The binder, an antibody Fv, covered a largely helical face of 30S ribosomal protein S16 from Fokinia, where basic side chains lay among small and greasy ones, bordered by loops and a strand. All structures here were computed, and each change in binding reflects a prediction model's assessment of the interface rather than a measurement.

Target: MSLKIRLARTRGKPFRIVAADVRAPRDGKFKYNLGYYNPVLNCEPSDKFKIDLEKAEFLISQGAQVSKRVAKLMSLCTEKNIIKR

Starting binder: VH: DVQLQESGPSLVKPSQTLSLTCSVTGDSVRGYFWSWIRKFPGNRLEYMGYVFINGNTDYNPSLKSRISITRDTSKNQYYLDLNSVTTEDTATYYCANTLRGYWGQGTLVTVSA VL: DIVLTQSPATLSVTPGNSVSLSCRASQSVEAFLHWYQQKSHESPRLLIKAASILMSGIPSRFSGSGSGTDFTLSINSVETEDFGMYFCQQLFSDHETFGGGTKLEIK

Folding the sequences together gives this model.
């Protein structure tokens, strides 16, 4: 199974950051929820997105693909953007 | 602590290829986005392109097919080749990871006969 | 291409006064916008990442605001060390672009 880390949108909610099968539809099932991203801002940028960075990096090390949008969010992370376990 | 350092010739003749190397310490060029940017006389900055984690590239359309950005993960370096240069390519060239705000010191390359 | 328009092109200010620099994008870049300072013969220095995140080591008199298409860099009580060029950069699209810059100079 090939995973891709990407944004997934639901009605009326911010994007989820998910790991899903590469062939899954945009609104389809996913394997992992890695966080969220809200592109419409009236809040602190540190509140705009949260990501489980350690899990995301682990999945990539195991061969998961990553969308450019998620890779940009991962590159922009500060401590306040990281979900801690 | 991440450092980027450009190296290459400071003088290139018209019609030749400009080749630069960026040496990176403190982070891996296997990572996300590694860019080349140049600053022309008159303080205009121009994004030239980047290499992404899977080896894919994105180039500024104004440079058309004259540009090539490659990397060597074993040396932790990435490279710029700009073909068929003219005097209009005279600029200070920077390697950078712009999403994280890392920039090299810049190297002035003059194109003249 | 996403065009970034910075205004004004030149801003003359007496030290101690506050200023605002504008960057407008031709289409939404969400929050993927950086602000840089560049002094003569130096590399660009990242001041603000992602529209409003102040970088470590940058004085608190600098702040950034905006999202989408309209962005502002504010400098409260300009100091003599703040004079130089300021650039915005969008990192939303694959083809990243820079604004033309604003020169901040002593009045």
């Amino acid at each position: 199974m090939s995973l891709k880390i990407r944004l997934a949108r639901t009605r009326g909610k911010p994007f989820r950051i998910v790991a899903a099968d590469v062939r899954a539809p945009r609104d389809g099932k996913f394997k992992y929820n890695l966080g969220y991203y809200n592109p419409v801002l009236n809040c602190e940028p540190s509140d705009k997105f949260k990501i489980d960075l350690e899990k995301a990096e682990f999945l990539i090390s195991q061969g998961a693909q990553v969308s450019k949008r998620v890779a940009k969010l991962m590159s922009l992370c500060t401590e306040k953007n990281i979900i801690k376990r | 602590d991440v450092q980027l350092q450009e190296s290459g010739p400071s003088l290139v003749k018209p019609s030749q290829t400009l080749s630069l190397t960026c040496s990176v310490t403190g982070d891996s060029v296997r990572g996300y986005f590694w860019s080349w940017i140049r600053k022309f006389p008159g303080n205009r900055l121009e994004y030239m392109g980047y290499v992404f984690i899977n080896g894919n590239t994105d180039y500024n359309p104004s440079l058309k097919s004259r540009i090539s950005i490659t990397r060597d993960t074993s040396k932790n370096q990435y490279y710029l080749d700009l073909n068929s240069v003219t005097t209009e390519d005279t600029a200070t060239y920077y390697c950078a990871n712009t999403l994280r705000g890392y920039w090299g010191q810049g190297t002035l390359v003059t194109v003249s006969a | 291409d996403i065009v970034l328009t910075q205004s004004p092109a030149t801003l003359s200010v007496t030290p101690g006064n506050s200023v605002s620099l504008s960057c407008r994008a031709s289409q939404s870049v969400e929050a993927f916008l950086h602000w840089y300072q560049q002094k003569s013969h130096e590399s660009p220095r990242l001041l603000i990442k992602a529209a409003s995140i102040l970088m470590s080591g940058i004085p608190s008199r600098f702040s950034g605001s905006g999202s989408g298409t309209d962005f502002t860099l504010s400098i409260n009580s300009v100091e003599t060390e703040d004079f130089g060029m300021y650039f915005c950069q969008q990192l939303f699209s694959d083809h990243e672009t820079f604004g033309g810059g604003t020169k901040l100079e002593i009045k």

Binder residues carry H: (heavy chain) or L: (light chain) and are numbered sequentially along each chain, not by an antibody scheme. Unprefixed residues belong to the target. At the outset, both chains met the helix running from Lys68 to Leu76, with the heavy chain extending to Val66 and the light chain to Tyr37 and Pro45. Each variant was made from, and compared with, the best design so far, called the template.

## Variant 1: H:32

Following H:p.Tyr32Phe, the binder was predicted to bind the target more strongly. In CDR-H1, the tyrosine had rested on Ala71 and Met74. Phenylalanine kept those contacts and added Val66, although L:Phe92 left Arg69. A hydroxyl is costly to bury without a partner, so removing it may have suited this nonpolar patch. This variant became the template.

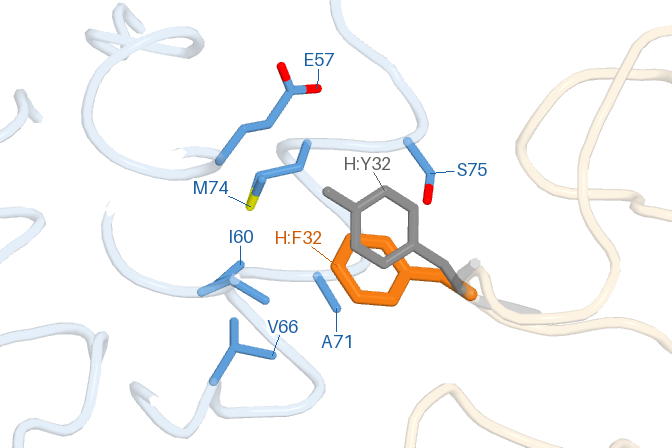
H:p.Tyr32Phe near Val66, Ala71 and Met74, with the old side chain in gray, the new one in orange and target residues in blue. Dashes in these pictures mark polar contacts in a single prediction; the text counts only contacts that most of the models share.

## Variant 2: H:99

The H:p.Leu99Trp change seemed to hurt predicted binding badly. Tryptophan lay against Lys72, Ser75 and Leu76, just as the CDR-H3 leucine had. However, H:Phe33 and H:Tyr50 lost hold of Lys68, and H:Arg100 left Ser75. The bulky indole probably crowded the helix and displaced its neighbours. The template kept leucine.

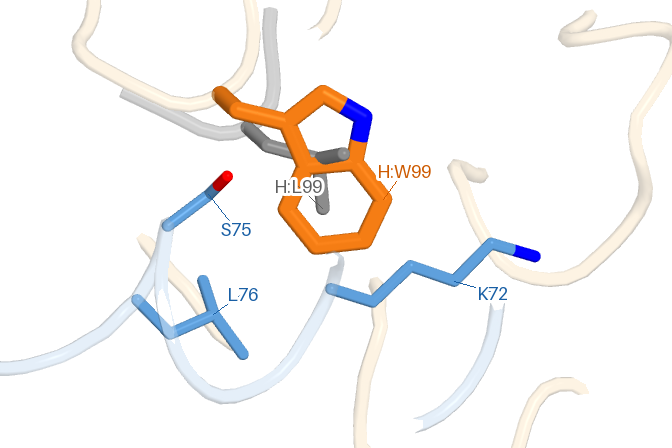
H:p.Leu99Trp beside Lys72, Ser75 and Leu76.

## Variant 3: H:53

Swapping in H:p.Ile53Tyr left the binder a stronger predicted binder of the target. In the template, this CDR-H2 isoleucine only grazed Ile60. Tyrosine settled against Val66 and hydrogen-bonded to its backbone, while L:Glu30 lost some packing with Tyr37. A longer side chain with a polar tip may have better suited this loop, whose backbone was available for bonding. The replacement was carried forward.

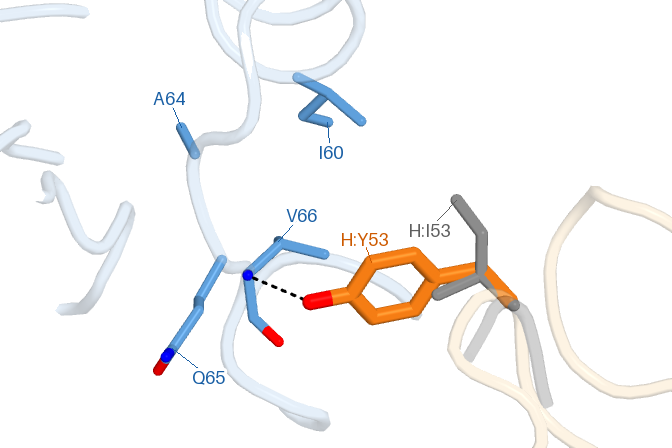
H:p.Ile53Tyr near Ile60, Ala64, Gln65 and Val66.

## Variant 4: H:58 and L:91

Following H:p.Asp58Gln/L:p.Leu91Met, modelled binding was about as strong as before. Glutamine in CDR-H2 hydrogen-bonded to Lys68, which aspartate had hardly reached. Methionine in CDR-L3 preserved leucine's bond to Lys72, as expected for one made through the binder's backbone. Meanwhile H:Phe33 slipped off Lys68 and H:Leu99 off Ser75, so gains and losses may have cancelled. Neither replacement was kept.

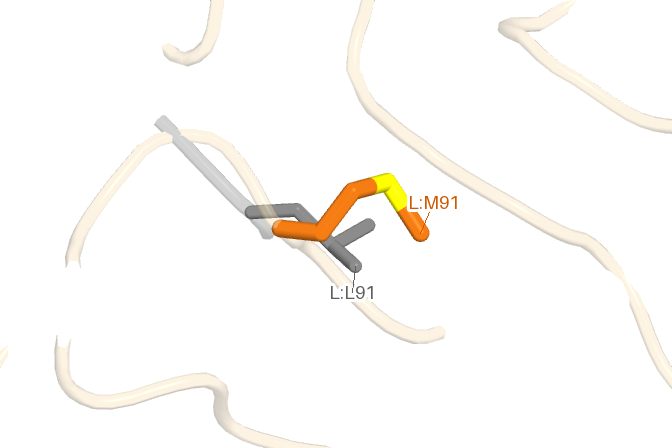
L:p.Leu91Met, with no target residue close enough to be drawn.

## Variant 5: H:32 and L:32

The H:p.Phe32Gly/L:p.Phe32Gln change appeared to weaken computed binding severely. The heavy-chain ring had covered Val66, Ala71 and Met74, and the CDR-L1 ring had covered Tyr37, Leu73 and Leu76. The variant could not be placed reliably on the target, so its contacts were unknown. Stripping nonpolar surface from both flanks of the helix was a plausible cause, but neither replacement could be blamed alone. The template stood.

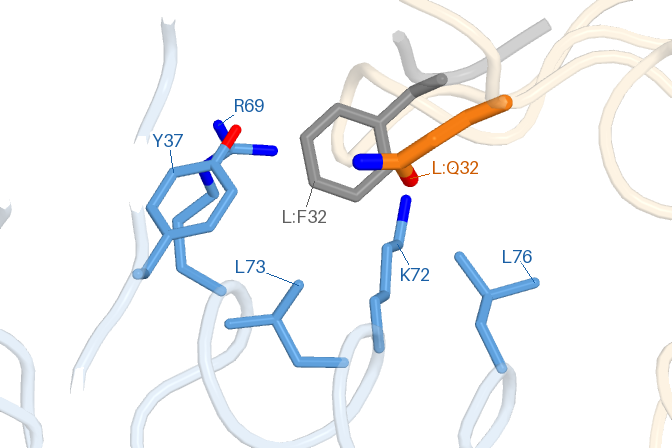
L:p.Phe32Gln among Tyr37, Arg69, Lys72, Leu73 and Leu76.

## Variant 6: H:33

Swapping in H:p.Phe33Gly made for a far weaker binder in the prediction. This CDR-H1 ring had lain across Lys68, Ala71 and Lys72, whereas glycine made no lasting contact. The bond from H:Tyr50 to Lys68 and the packing of H:Leu99 on Leu76 also disappeared. Lysines have long hydrocarbon stems that can support a ring, and deleting this one probably left a central gap. Phenylalanine stayed.

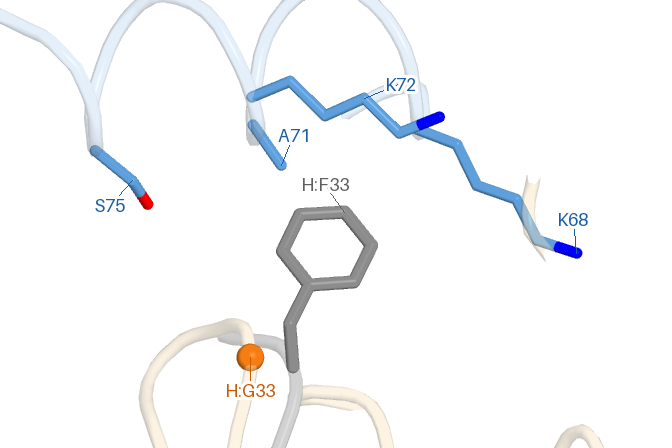
H:p.Phe33Gly facing Lys68, Ala71, Lys72 and Ser75.

## Variant 7: H:56

Following H:p.Asn56Asp, predicted affinity was essentially unchanged. Neither residue at this CDR-H2 position touched the target consistently, though L:Ser93 gained a backbone hydrogen bond to Lys72. The added negative charge was presumably too far from the target's lysines to matter, and it was not adopted.

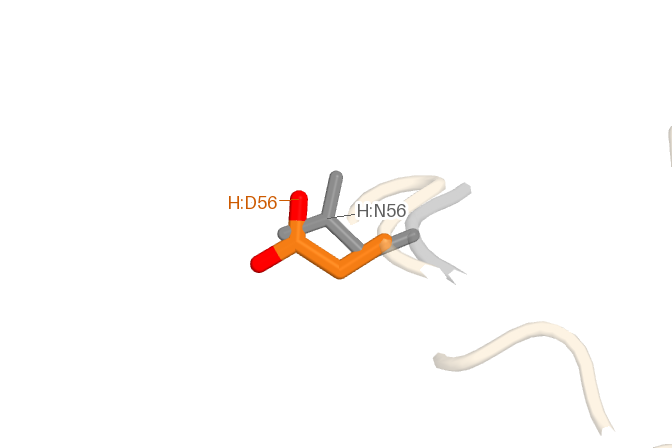
H:p.Asn56Asp, with no target residue near enough to appear.

## Variant 8: H:31 and L:31

The H:p.Gly31Ser/L:p.Ala31Phe change seemed to help modelled binding. In CDR-L1, alanine had touched only Lys48, while phenylalanine also reached Tyr37, Phe49 and Leu73. Serine, like glycine, made no stable contact, but nearby H:Val29 met Glu57, and H:Arg30 gained packing with Leu53 and a salt bridge to Glu57. L:Glu30 lost a salt bridge to Arg69.

Filling an aromatic and aliphatic hollow was an attractive explanation, but serine might also have shifted CDR-H1, and the replacements were never tested apart. Both entered the template.

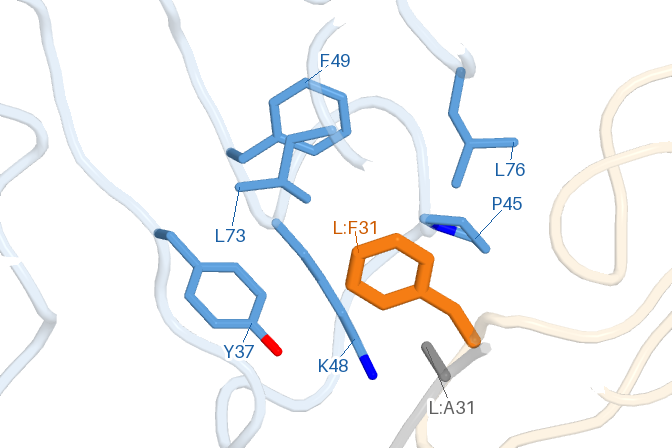
L:p.Ala31Phe near Tyr37, Lys48, Phe49 and Leu73.

## Variant 9: H:32 and L:91

Swapping in H:p.Phe32Tyr/L:p.Leu91Asp lowered the expected affinity. Tyrosine retained the ring's contacts with Ile60, Val66 and Ala71 but lost Met74. Aspartate kept the backbone bond to Lys72 and packed against it without forming a salt bridge. L:Phe31 gained Leu76, but H:Val29 left Glu57 and H:Arg30 left Leu53 and Ser75. The result agreed with the earlier preference for phenylalanine over tyrosine, although an unpaired aspartate could also have contributed. Both replacements were dropped.

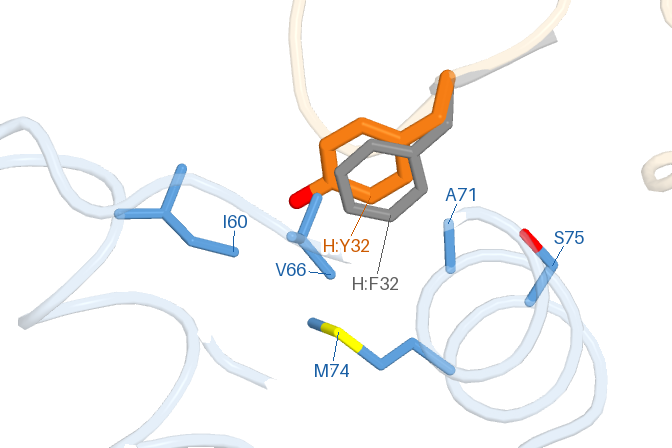
H:p.Phe32Tyr beside Ile60, Val66, Ala71 and Met74.

## Variant 10: H:33 and H:50

Following H:p.Phe33Val/H:p.Tyr50Gly, the binder was computed to bind more weakly. Valine did not reproduce the ring's packing on Lys68, Ala71 and Lys72, and glycine lost the CDR-H2 tyrosine's packing and hydrogen bond with Lys68. H:Val29 and H:Arg30 also withdrew from Glu57 and Leu53. Variant 6 suggested that losing H:Phe33 mattered, but this pair could not apportion the cost. The template was retained.

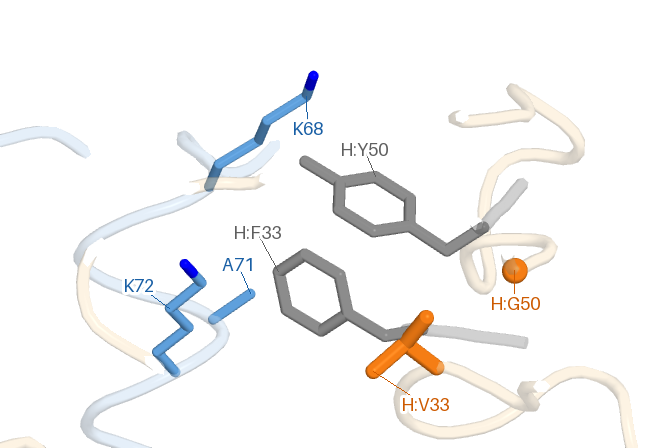
H:p.Phe33Val/H:p.Tyr50Gly opposite Lys68, Ala71 and Lys72.

## Variant 11: H:32

The H:p.Phe32Leu change seemed to do little to predicted binding. Leucine held Ala71 and Met74 but gave up Ile60 and Val66. H:Tyr53 picked up Ile60, and L:Lys49 bonded to the backbone of Cys77, perhaps in compensation. The contacts of H:Val29 and H:Arg30 with Glu57 and Leu53 vanished without an evident penalty. A ring was apparently not essential here, though the template kept it.

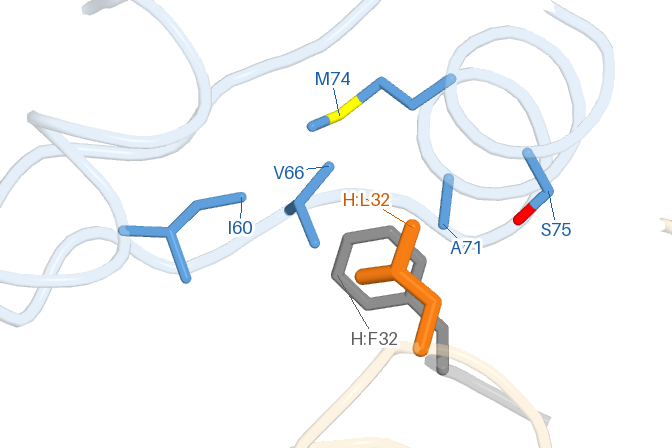
H:p.Phe32Leu near Ile60, Val66, Ala71 and Met74.

## Variant 12: H:50

Swapping in H:p.Tyr50Ile left an about equally good binder in the model. Isoleucine lost both the hydrogen bond and the packing with Lys68 and gained nothing. A bond to an exposed lysine competes with water and may be worth little. This pointed further toward H:Phe33 in variant 10, although glycine at H:50 might have had its own cost. Tyrosine remained.

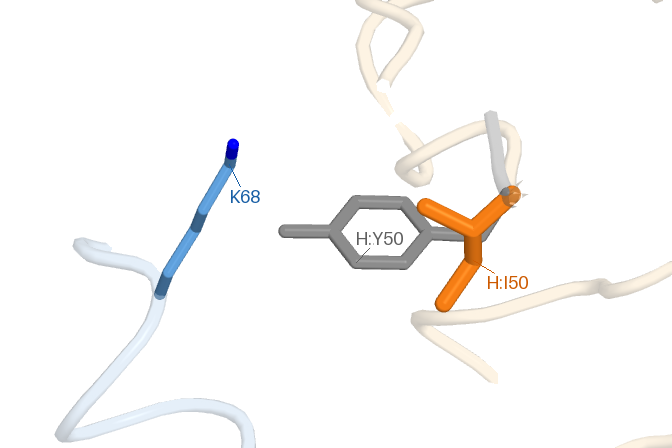
H:p.Tyr50Ile near Lys68.

## Variant 13: L:30

Following L:p.Glu30Trp, modelled binding was weaker. The CDR-L1 glutamate had hydrogen-bonded to Tyr37 and touched Pro39. Tryptophan packed against both but lost the bond, suggesting that this edge preferred a polar acceptor to extra bulk. H:Val29 and H:Arg30 again left Glu57 and Leu53, but that had been harmless in variant 11. The replacement was discarded.

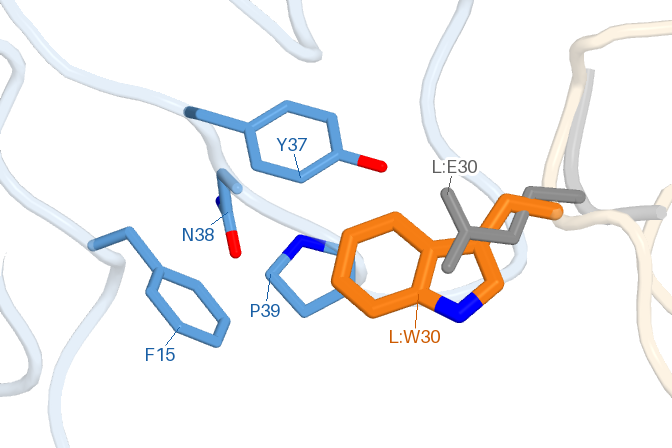
L:p.Glu30Trp near Phe15, Tyr37, Asn38 and Pro39.

## Variant 14: H:100

The H:p.Arg100Asn change appeared to make no real difference to computed affinity. The CDR-H3 arginine had leaned on Ser75, which the shorter asparagine merely brushed. With no salt bridge to lose, the arginine had probably contributed little. The template was unchanged.

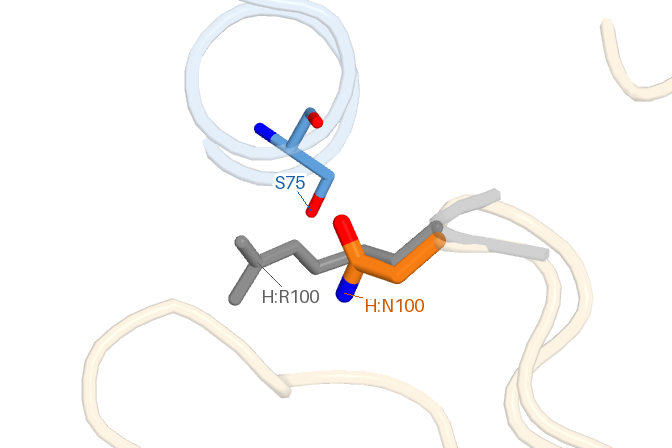
H:p.Arg100Asn beside Ser75.

## Variant 15: H:32

Swapping in H:p.Phe32His left predicted binding about level. Histidine abandoned Ile60, Val66, Ala71 and Met74 and only skimmed Ser75, while H:Val29 and H:Arg30 lost Glu57 and Leu53. The contacts did not explain this tolerance, which cautioned against treating this packing as indispensable. Phenylalanine was retained.

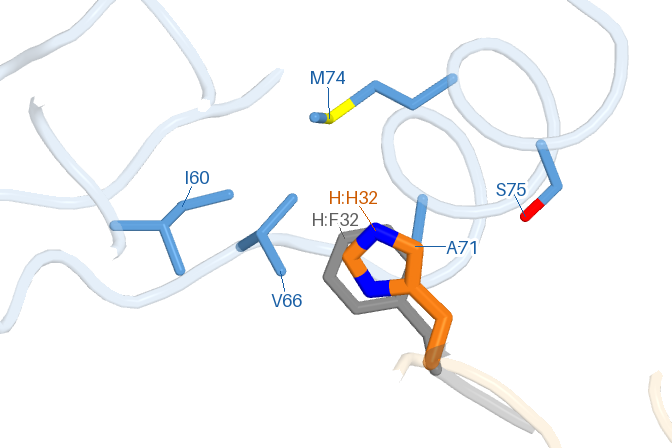
H:p.Phe32His near Ile60, Val66, Ala71, Met74 and Ser75.

## Variant 16: H:53

Following H:p.Tyr53Arg, the binder was expected to bind about as strongly as before. Arginine lost the packing and hydrogen bond with Val66 and scarcely reached Ile60. L:Lys49 gained a bond to the Cys77 backbone, while H:Arg30 lost its backbone bond to Ser75. The Val66 bond was thus dispensable in this template, leaving the reason for the gain in variant 3 uncertain. Tyrosine stayed.

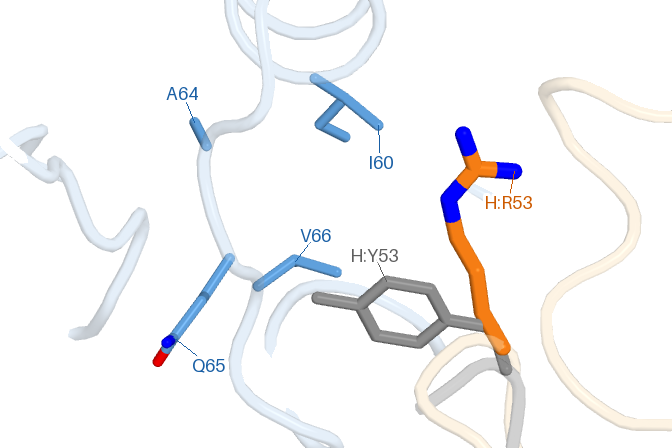
H:p.Tyr53Arg near Ile60, Ala64, Gln65 and Val66.

## What the predictions favored

The best design was variant 8, carrying H:p.Gly31Ser/H:p.Tyr32Phe/H:p.Ile53Tyr/L:p.Ala31Phe. Its interface was modelled with confidence, and it was predicted to bind far more strongly than the starting binder.

Final binder: VH: DVQLQESGPSLVKPSQTLSLTCSVTGDSVRSFFWSWIRKFPGNRLEYMGYVFYNGNTDYNPSLKSRISITRDTSKNQYYLDLNSVTTEDTATYYCANTLRGYWGQGTLVTVSA VL: DIVLTQSPATLSVTPGNSVSLSCRASQSVEFFLHWYQQKSHESPRLLIKAASILMSGIPSRFSGSGSGTDFTLSINSVETEDFGMYFCQQLFSDHETFGGGTKLEIK

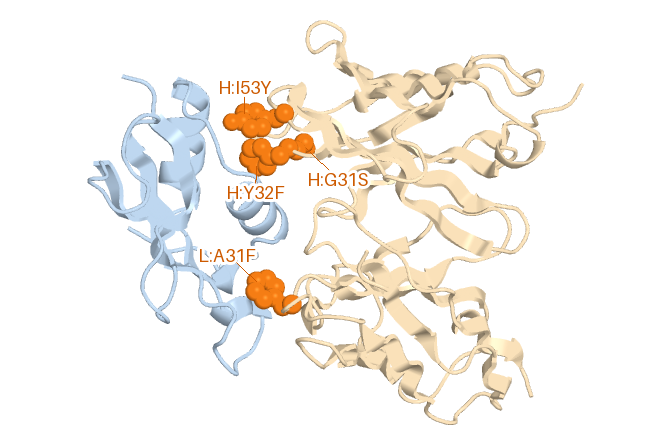
The whole final complex, with the target in pale blue, the binder in pale orange and the side chains that differ from the start as orange spheres.

The predictions favored close nonpolar packing around the Lys68 to Leu76 helix. The clearest preferences were for a ring at H:33, across Lys68, Ala71 and Lys72, and for leucine rather than a bulky tryptophan at H:99. Phenylalanines at L:31 and L:32 covered the Tyr37 and Leu73 patch, though each was tested only alongside another replacement. At H:32, phenylalanine beat tyrosine, with leucine and histidine also tolerated. At H:53, tyrosine beat isoleucine and was later matched by arginine.

Among polar contacts, glutamate at L:30 was preferred to tryptophan, and the CDR-L3 backbone held Lys72 while L:Asp94 paired with Lys68. H:50, H:56 and H:100 accepted their single replacements, and the salt bridge to Glu57 appeared optional. The changes to avoid were shrinking H:33, crowding H:99, putting a large ring at L:30, removing the rings at H:32 and L:32 together, and pairing tyrosine at H:32 with aspartate at L:91.